# A nanobody against ribosomal protein L7/L12

The surface covered by this nanobody ran across a strand-like loop of the target and onto the helices on either side, mixing aromatic and aliphatic side chains with exposed glutamates and backbone groups. The target was 50S ribosomal protein L7/L12 from the Terrabacteria group, possibly a single domain of it.

Target sequence: MNKILNLLGLAKKARKLVLGTDTSVAMLKSNKLTLLVIATDASDSTYDKLEKKAYFYQVPVMYKFTTEELSNALGVNQVKVIGITDAGFASAILKEVERGDF

Starting nanobody (VHH): QVQLQESGGGLVQAGGSLRLSCAASGNIISNFTMGWYRQAPGKERELVASIAILGSTKYADSVKGRFTISRDNAKNTVYLQMNSLKPEDTAVYYCAASNYVGLRRPPTGEEFYPYWGQGTQVTVSS

Predicted structure:
């Protein structure tokens, strides 16, 4: 089991993430997102819209997992966009990313 | 939109030191992976150093032990401290930034960084 996917599941159980494009954009505008997760198979228009918003609000963007991987990790149907709202969960996820990339 | 401005370049004798600064517009450089690249005449751009969101660093082998990347989140600025400079370090130095983390197929090299400064010249005389 991927440790990042496990952390996403735990964040959902703790109610520290939001699901979907519209909700995530609203949370970006309210400065409540700490990390944005976009499925690798999201449409180009969804990606372009969200990436530009994340850049404007200076929120890091993860583009690593498919819709299937994210949906299975969260126990939901067809999720393409996840907004992390908790700094602790975002930091734990980023730590795993840096362990793999640095 | 994040805009990056390098400063601190110039002419220095071999063995000397320079400190490059990269000031970012916006509030939070801490949410971007930051990098310094350099390009000597007739050569391709190469990564010199990078610093990730939580502070992990990488260095090119040619600069390890001599260069240090750091950042000051309060000043929204990234630094490259360059010590023991050599004529081979002569190049235009570029600051670069990315808000991407954890790509499935991470690009190697500069395509990872969508945001770039204009560059600052460093010239090391022998």
């Amino acid at each position: 089991m991927n440790k990042i996917l496990n952390l996403l599941g735990l964040a959902k159980k703790a109610r520290k993430l939001v699901l979907g494009t519209d909700t995530s954009v609203a949370m970006l505008k309210s400065n409540k997102l700490t990390l944005l997760v976009i499925a690798t198979d999201a449409s180009d228009s969804t990606y372009d819209k969200l990436e530009k918003k994340a850049y404007f609000y200076q929120v890091p963007v993860m583009y690593k997992f498919t819709t299937e991987e994210l949906s299975n990790a969260l126990g939901v149907n067809q999720v393409k966009v996840i907004g992390i709202t908790d700094a602790g969960f975002a930091s734990a996820i980023l730590k795993e990313v840096e362990r793999g990339d640095f | 939109q994040v805009q990056l401005q390098e400063s601190g370049g110039g002419l220095v004798q071999a063995g000397g030191s320079l400190r490059l600064s990269c000031a970012a517009s916006g509030n939070i450089i801490s949410n971007f992976t930051m990098g310094w690249y350099r390009q000597a005449p007739g050569k391709e751009r190469e990564l010199v150093a990078s610093i990730a969101i939580l502070g992990s660093t990488k260095y090119a082998d040619s600069v390890k032990g001599r260069f240090t990347i750091s950042r000051d989140n309060a000043k929204n600025t990234v630094y490259l401290q360059m010590n023991s400079l050599k004529p081979e370090d002569t190049a235009v130095y570029y600051c670069a930034a990315s808000n991407y983390v954890g790509l499935r197929r991470p690009p190697t090299g500069e395509e990872f960084y969508p945001y770039w400064g204009q560059g600052t010249q460093v010239t090391v005389s022998s």

Residues are numbered sequentially along each chain, without an antibody numbering scheme. All structures and binding outcomes here were computational predictions, and none was measured.

In the starting model, the binder's CDR3 paired its backbone with target V61 and Y63. CDR2 lay against target L94, E98 and F102, while CDR1 met target Y55 and Q58. Each trial was compared with the parent sequence, meaning the best design up to that point.

## Trial 1

Changing S to Y at position 50 and N to W at position 99 lowered predicted affinity. In CDR2, binder Y50 rested on target F102, which serine had only grazed. In CDR3, W99 lay against target E51, Y55 and V61 but lacked asparagine's hydrogen bond to the target V59 backbone. Binder I53 and V101 also lost contact with target L94 and P60, respectively, so the added bulk may have disturbed neighbouring packing.

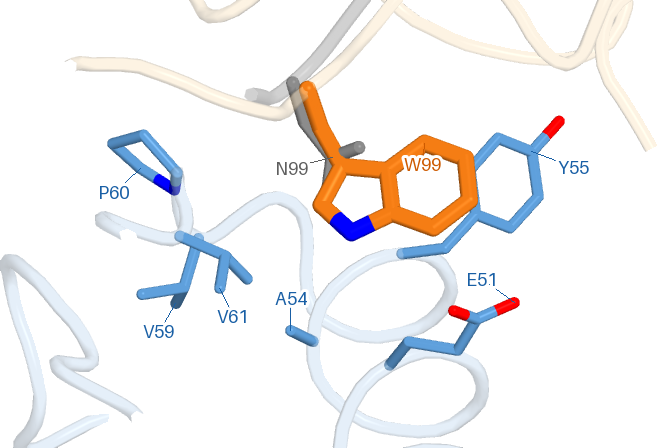
N to W at position 99 beside target E51, Y55 and V61, with the old side chain gray, the new one orange and target residues blue. In every panel, a dashed line is a polar contact in that particular model; the description keeps to bonds found in a majority of the models.

## Trial 2

With Y to K at position 100, the nanobody was predicted to bind more tightly. The CDR3 tyrosine had hydrogen-bonded to target Y47 and leaned on Y47 and E51, whereas lysine hardly reached either. Binder G102, however, gained a backbone hydrogen bond with target Y63. A flexible, positive side chain near acidic E51 may have helped the loop settle. K100 was carried forward.

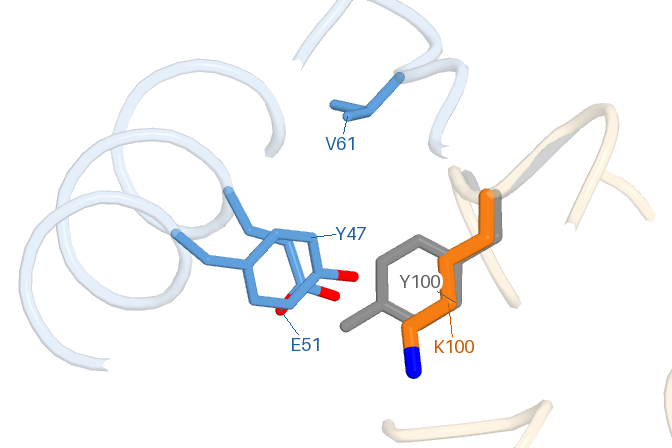
Y to K at position 100, with target Y47, E51 and V61.

## Trial 3

The mutation N to L at position 31 gave a poorer predicted binder. This CDR1 asparagine had hydrogen-bonded to the backbone of target Q58, and leucine could only rest against that residue. Binder K100 gained a salt bridge with target E51, while binder R104 left target T40. The lost hydrogen bond was a plausible cause.

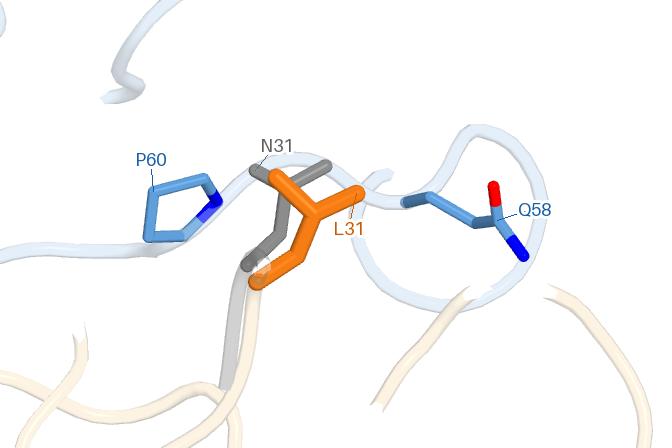
N to L at position 31, with target Q58 and P60.

## Trial 4

The modelled interface deteriorated with N to Y at position 99 and R to Y at position 104. Binder Y99 hydrogen-bonded to target E51 but gave up asparagine's contact with target Y55. In CDR3, R104 had touched target T40 and K64, bonded to the backbone of Y63 and K64, and formed a salt bridge with E69; tyrosine merely brushed Y63. That loss probably mattered, though neither mutation was tested alone.

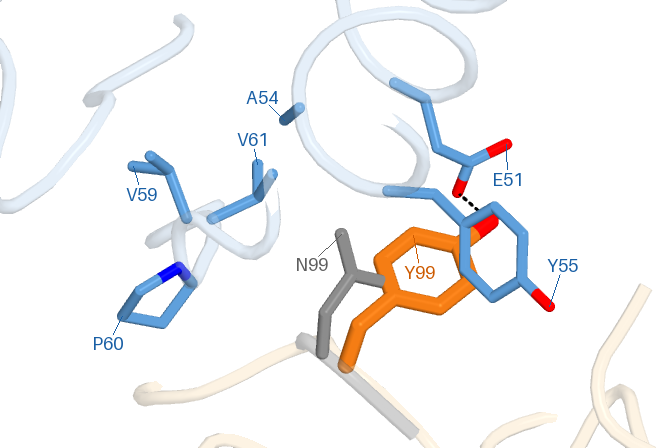
N to Y at position 99, with target E51, Y55 and V61.

## Trial 5

N to S at position 99, together with G to S at position 102, was predicted to weaken binding. Both binder serines kept their backbone hydrogen bonds, to target V61 and Y63 respectively, but S99 no longer touched target Y55. The shorter side chain, reduced backbone freedom at position 102, or both could have been responsible.

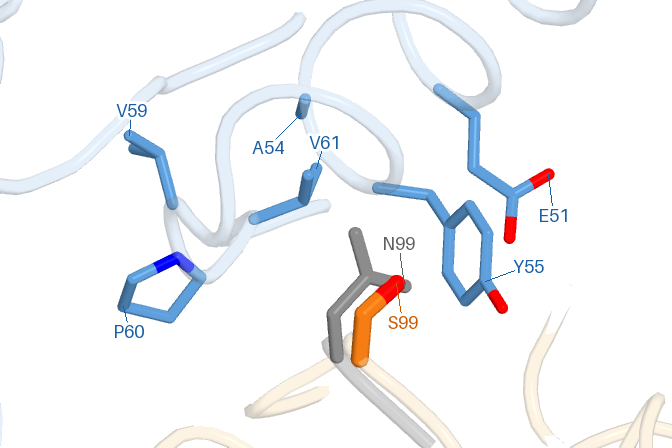
N to S at position 99, with target Y55, V59, P60 and V61.

## Trial 6

A variant with S to Y at position 50 and Y to R at position 115 was inferior by the score. Binder Y50 again reached target F102, and R115 in CDR3 lay on target Y55 as the tyrosine had. A backbone hydrogen bond with target Y63 shifted from binder G102 to V101. These contacts did not clearly explain the decline.

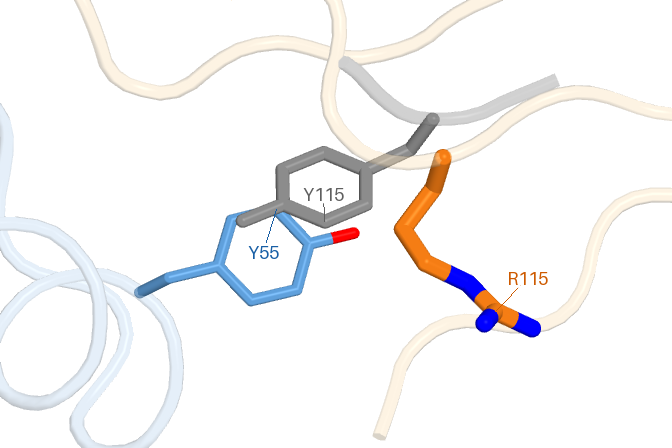
Y to R at position 115, with target Y55.

## Trial 7

Predicted affinity was far lower with I to L at position 53 and V to I at position 101. In CDR2, binder L53 retained its contacts with target P60, L94 and E98. In CDR3, I101 reached target L35 and V97 and still touched M62 and L94, but left P60. Binder G102 lost its bond to target Y63, which I101 took over. The hydrophobic patch may have been sensitive to shape, although the two mutations could not be separated.

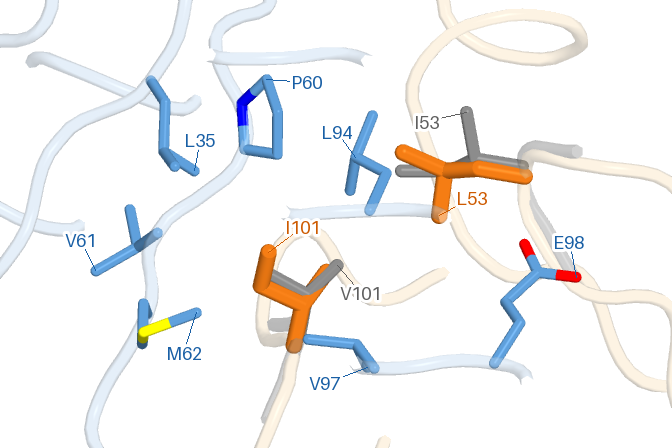
V to I at position 101 and I to L at position 53, with target L35, P60, M62, L94 and V97.

## Trial 8

L to I at position 54 left predicted affinity about the same. Either CDR2 side chain lay against target L94, K95 and E98, with the backbone bonded to E98. Small gains at target Q58 and E98 came with losses at P60 and Y63. The site appeared to accept either branching pattern, and the parent sequence kept its leucine.

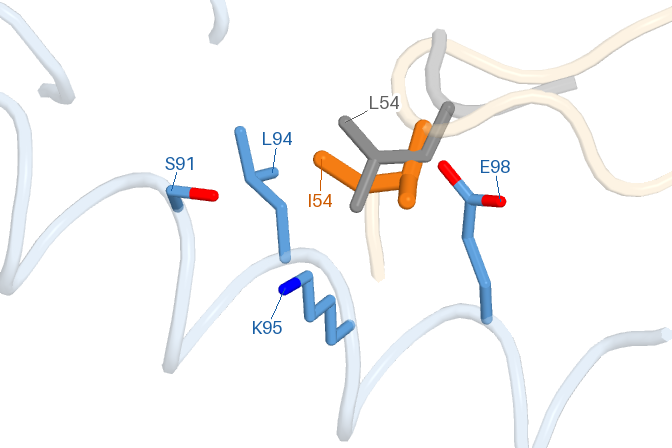
L to I at position 54, with target S91, L94, K95 and E98.

## Trial 9

After V to G at position 101, the nanobody was predicted to bind far more weakly. The valine had sat among target P60, M62 and L94 while its backbone paired with V61. With glycine, no reliable bound arrangement emerged. Removing the side chain probably took away a hydrophobic anchor and loosened CDR3.

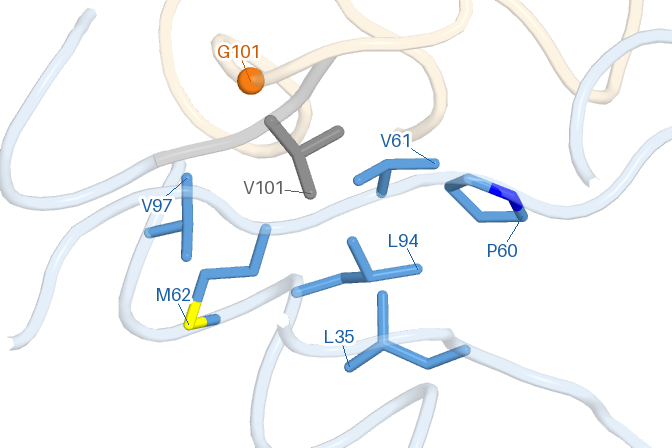
V to G at position 101, laid onto the earlier design's pose, with target P60, V61, M62 and L94.

## Trial 10

N to D at position 99 made a far poorer predicted binder. Aspartate kept the backbone pairing with target V61 but lost the contact with Y55 and placed a negative charge near E51. Binder V101 also came away from target P60. Because aspartate and asparagine are nearly the same size, charge repulsion was the likely cause.

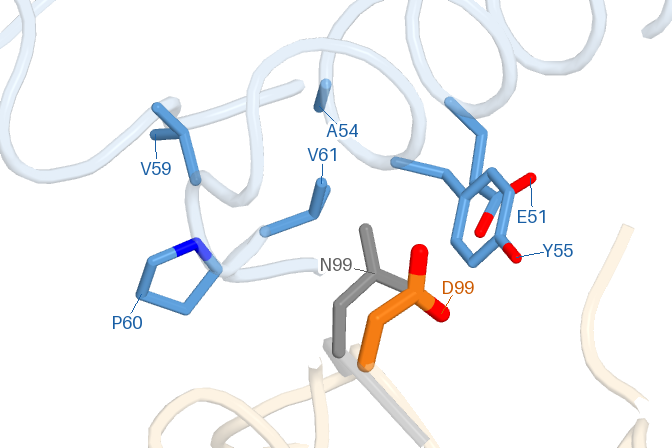
N to D at position 99, with target E51, Y55 and V61.

## Trial 11

The modelled interface improved with N to L at position 99. Asparagine had touched target Y55, whereas leucine nestled against Y55, Q58, V59 and P60. Its backbone gained a hydrogen bond to target Y55 and stayed paired with V61. A medium-sized nonpolar side chain seemed to fit this corner between helix and loop. L99 joined K100 in the parent sequence.

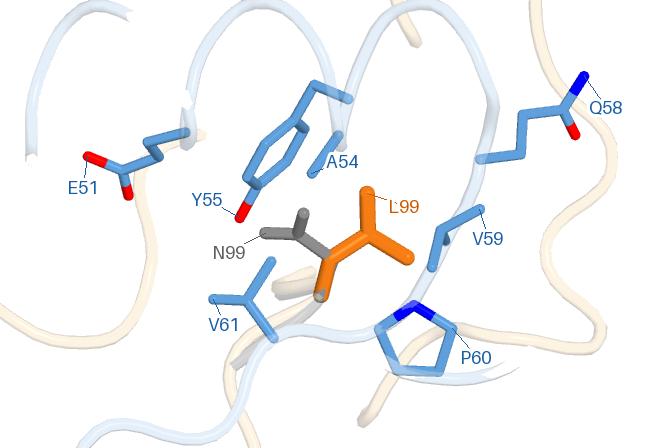
N to L at position 99, with target Y55, Q58, V59, P60 and V61.

## Trial 12

Predicted affinity fell with F to H at position 32. The CDR1 phenylalanine had rested on target Y55, while histidine made only glancing contact with Y55 and Q58. The smaller, more polar ring probably covered the tyrosine less well.

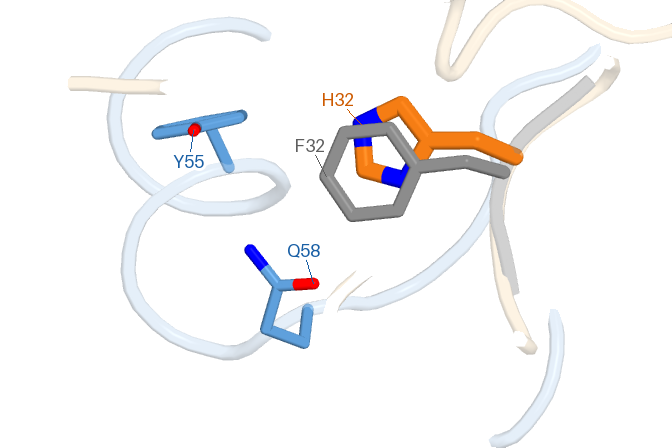
F to H at position 32, with target Y55 and Q58.

## Trial 13

G to N at position 55 made no appreciable difference by the score. Both residues at this CDR2 position only skimmed target E98, so the added amide apparently had little to engage. The glycine was retained.

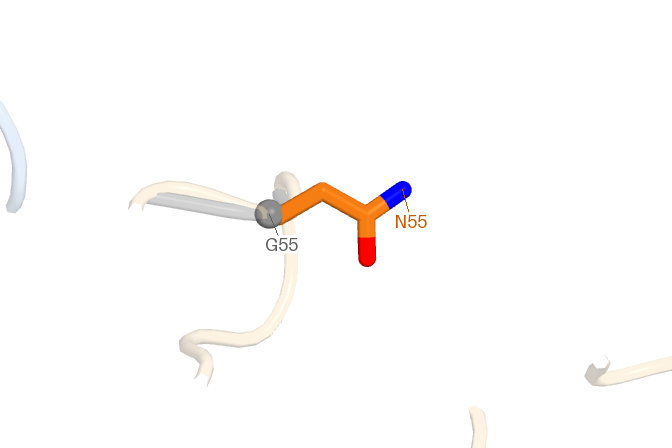
G to N at position 55, with no target residue close enough to be drawn.

## Trial 14

Combining P to L at position 107 with P to R at position 114 gave a better predicted binder. Position 107 had no persistent contact with the target before or after, and binder R114 lay on target Y55 as the proline had. Arginine can stack on an aromatic ring, and removing two prolines may have relaxed CDR3, but the contacts did not single out a cause. Both mutations were carried forward.

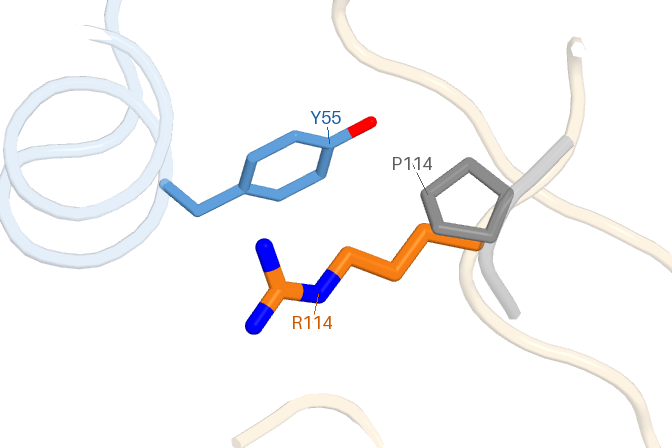
P to R at position 114, with target Y55.

## Trial 15

The pair F to K at position 32 and L to W at position 99 was far inferior by the score. Binder K32 scarcely met target Y55. W99 touched target E51, Y55 and V61 but gave up leucine's contacts with Q58, V59 and P60 and its backbone bond to Y55. Binder R114 also left target Y55, and binder N31 and V101 left target P60. New contacts from binder V2 and N27 to target Y55 apparently could not compensate.

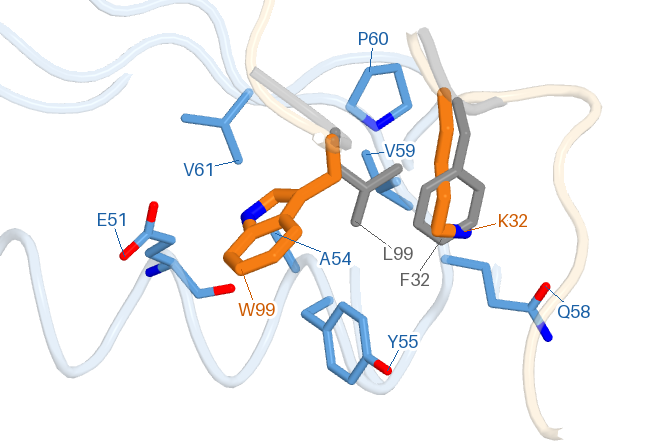
L to W at position 99 and F to K at position 32, with target E51, Y55, Q58, V59 and P60.

## Trial 16

With V to D at position 101 and R to P at position 114, the modelled interface deteriorated sharply. Binder D101 lost valine's contacts with target P60 and M62 and sat close to the like charge of target E98. Binder P114 no longer reached target Y55. Placing a carboxylate on a hydrophobic patch beside a glutamate was probably costly, though the restored proline may have contributed.

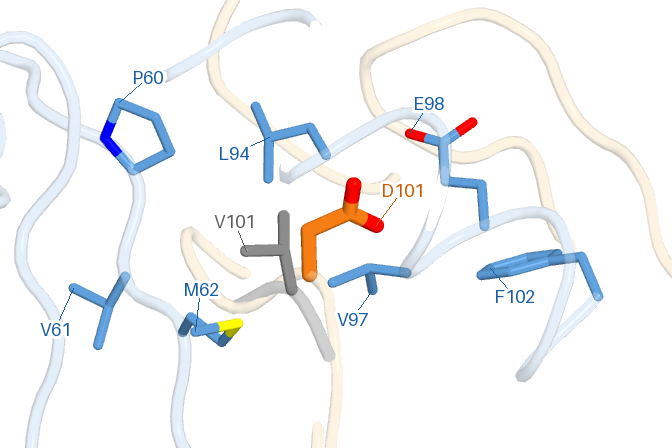
V to D at position 101, with target P60, M62, L94 and E98.

## Trial 17

G to N at position 55, now on the updated parent sequence, left predicted binding essentially unchanged. The residue again stayed at the fringe of target E98. Binder G102 lost a backbone hydrogen bond with target K64 without evident cost, and the mutation was not adopted.

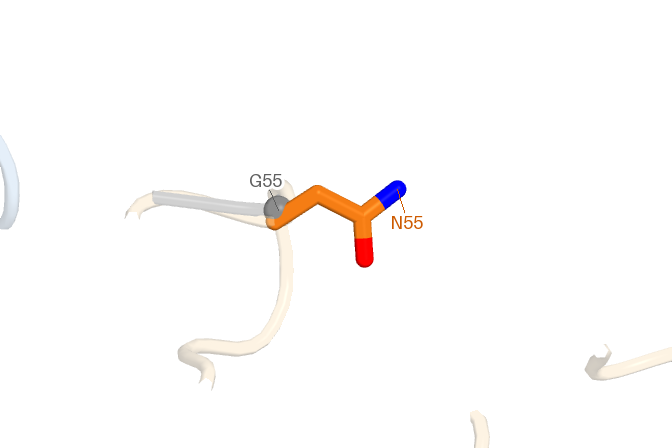
G to N at position 55, where no target residue lies near enough to be shown.

## Trial 18

A design carrying T to I at position 33 and L to N at position 99 was predicted to bind more weakly. Position 33, in CDR1, barely reached target F102 either way. Binder N99 hydrogen-bonded to the target E51 backbone but lost leucine's contacts with Q58, V59 and P60. Binder R114 traded target Y55 for salt bridges with D48 and E51. The result agreed with the earlier preference for leucine at 99, although I33 could also have played a part.

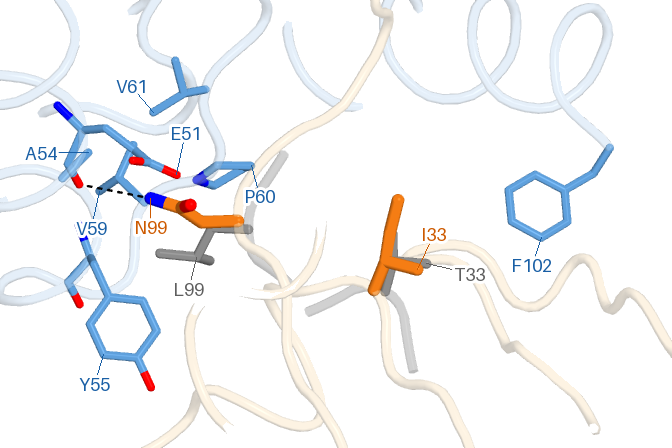
L to N at position 99 and T to I at position 33, with target E51, Y55, V59, P60 and F102.

## Trial 19

L to I at position 54, combined with R to L at position 114, left predicted affinity far lower. Binder I54 kept leucine's contacts and added target S91. Binder L114 had no lasting hold on the target, and target Y55 also lost its contact with binder F32 and its hydrogen bond with binder L99. Since I54 alone had been neutral on an earlier parent sequence, the loss of arginine was the likelier cause.

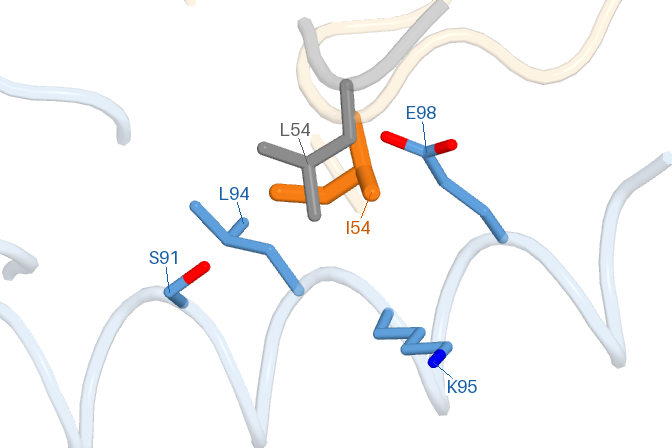
L to I at position 54, with target S91, L94, K95 and E98.

## The best design

The best design came from trial 14 and carried Y to K at position 100, N to L at position 99, P to L at position 107 and P to R at position 114. It was a far better predicted binder than the starting nanobody, with a confidently modelled interface.

Final sequence: QVQLQESGGGLVQAGGSLRLSCAASGNIISNFTMGWYRQAPGKERELVASIAILGSTKYADSVKGRFTISRDNAKNTVYLQMNSLKPEDTAVYYCAASLKVGLRRPLTGEEFYRYWGQGTQVTVSS

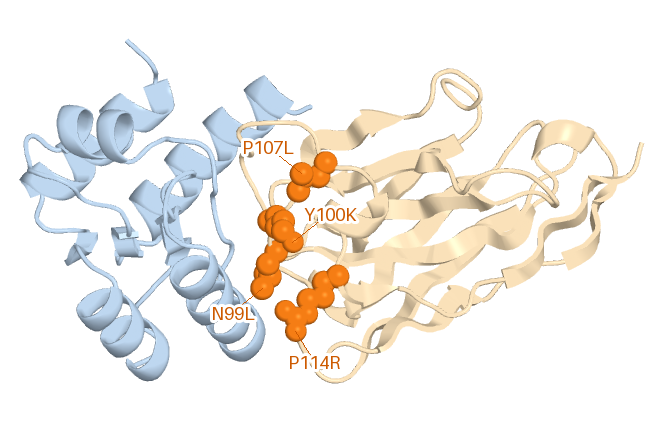
The whole final complex, with the target pale blue, the binder pale orange and the side chains that differ from the start as orange spheres.

## What this target wants from a binder

The predictions favored a CDR3 that paired its backbone with target V61, Y63 and K64 and carried well-fitted aliphatic side chains: leucine at binder position 99, against target Y55, Q58, V59 and P60, and valine at 101, against target P60, M62 and L94. They also favored positive side chains nearby. In the final model, binder K100 and R104 formed salt bridges with target E51 and E69, respectively.

Target Y55 was best served in these models by binder F32, R114 and Y115, and the target Q58 backbone by a hydrogen-bonding side chain at binder position 31. CDR2 held the other flank, with binder I53 and L54 on target L94 and S56 bonded to target E98. Binder position 54 tolerated isoleucine, and 55 tolerated asparagine.

The predictions argued against negative charge at binder position 99 or 101, both close to target glutamates, and against removing the side chain at 101. Designs with large aromatics at 50 or 99, or isoleucine at 101, also fared worse, though always alongside another mutation. Extra contacts did not reliably raise predicted affinity, particularly when existing ones around target Y55 and P60 were lost.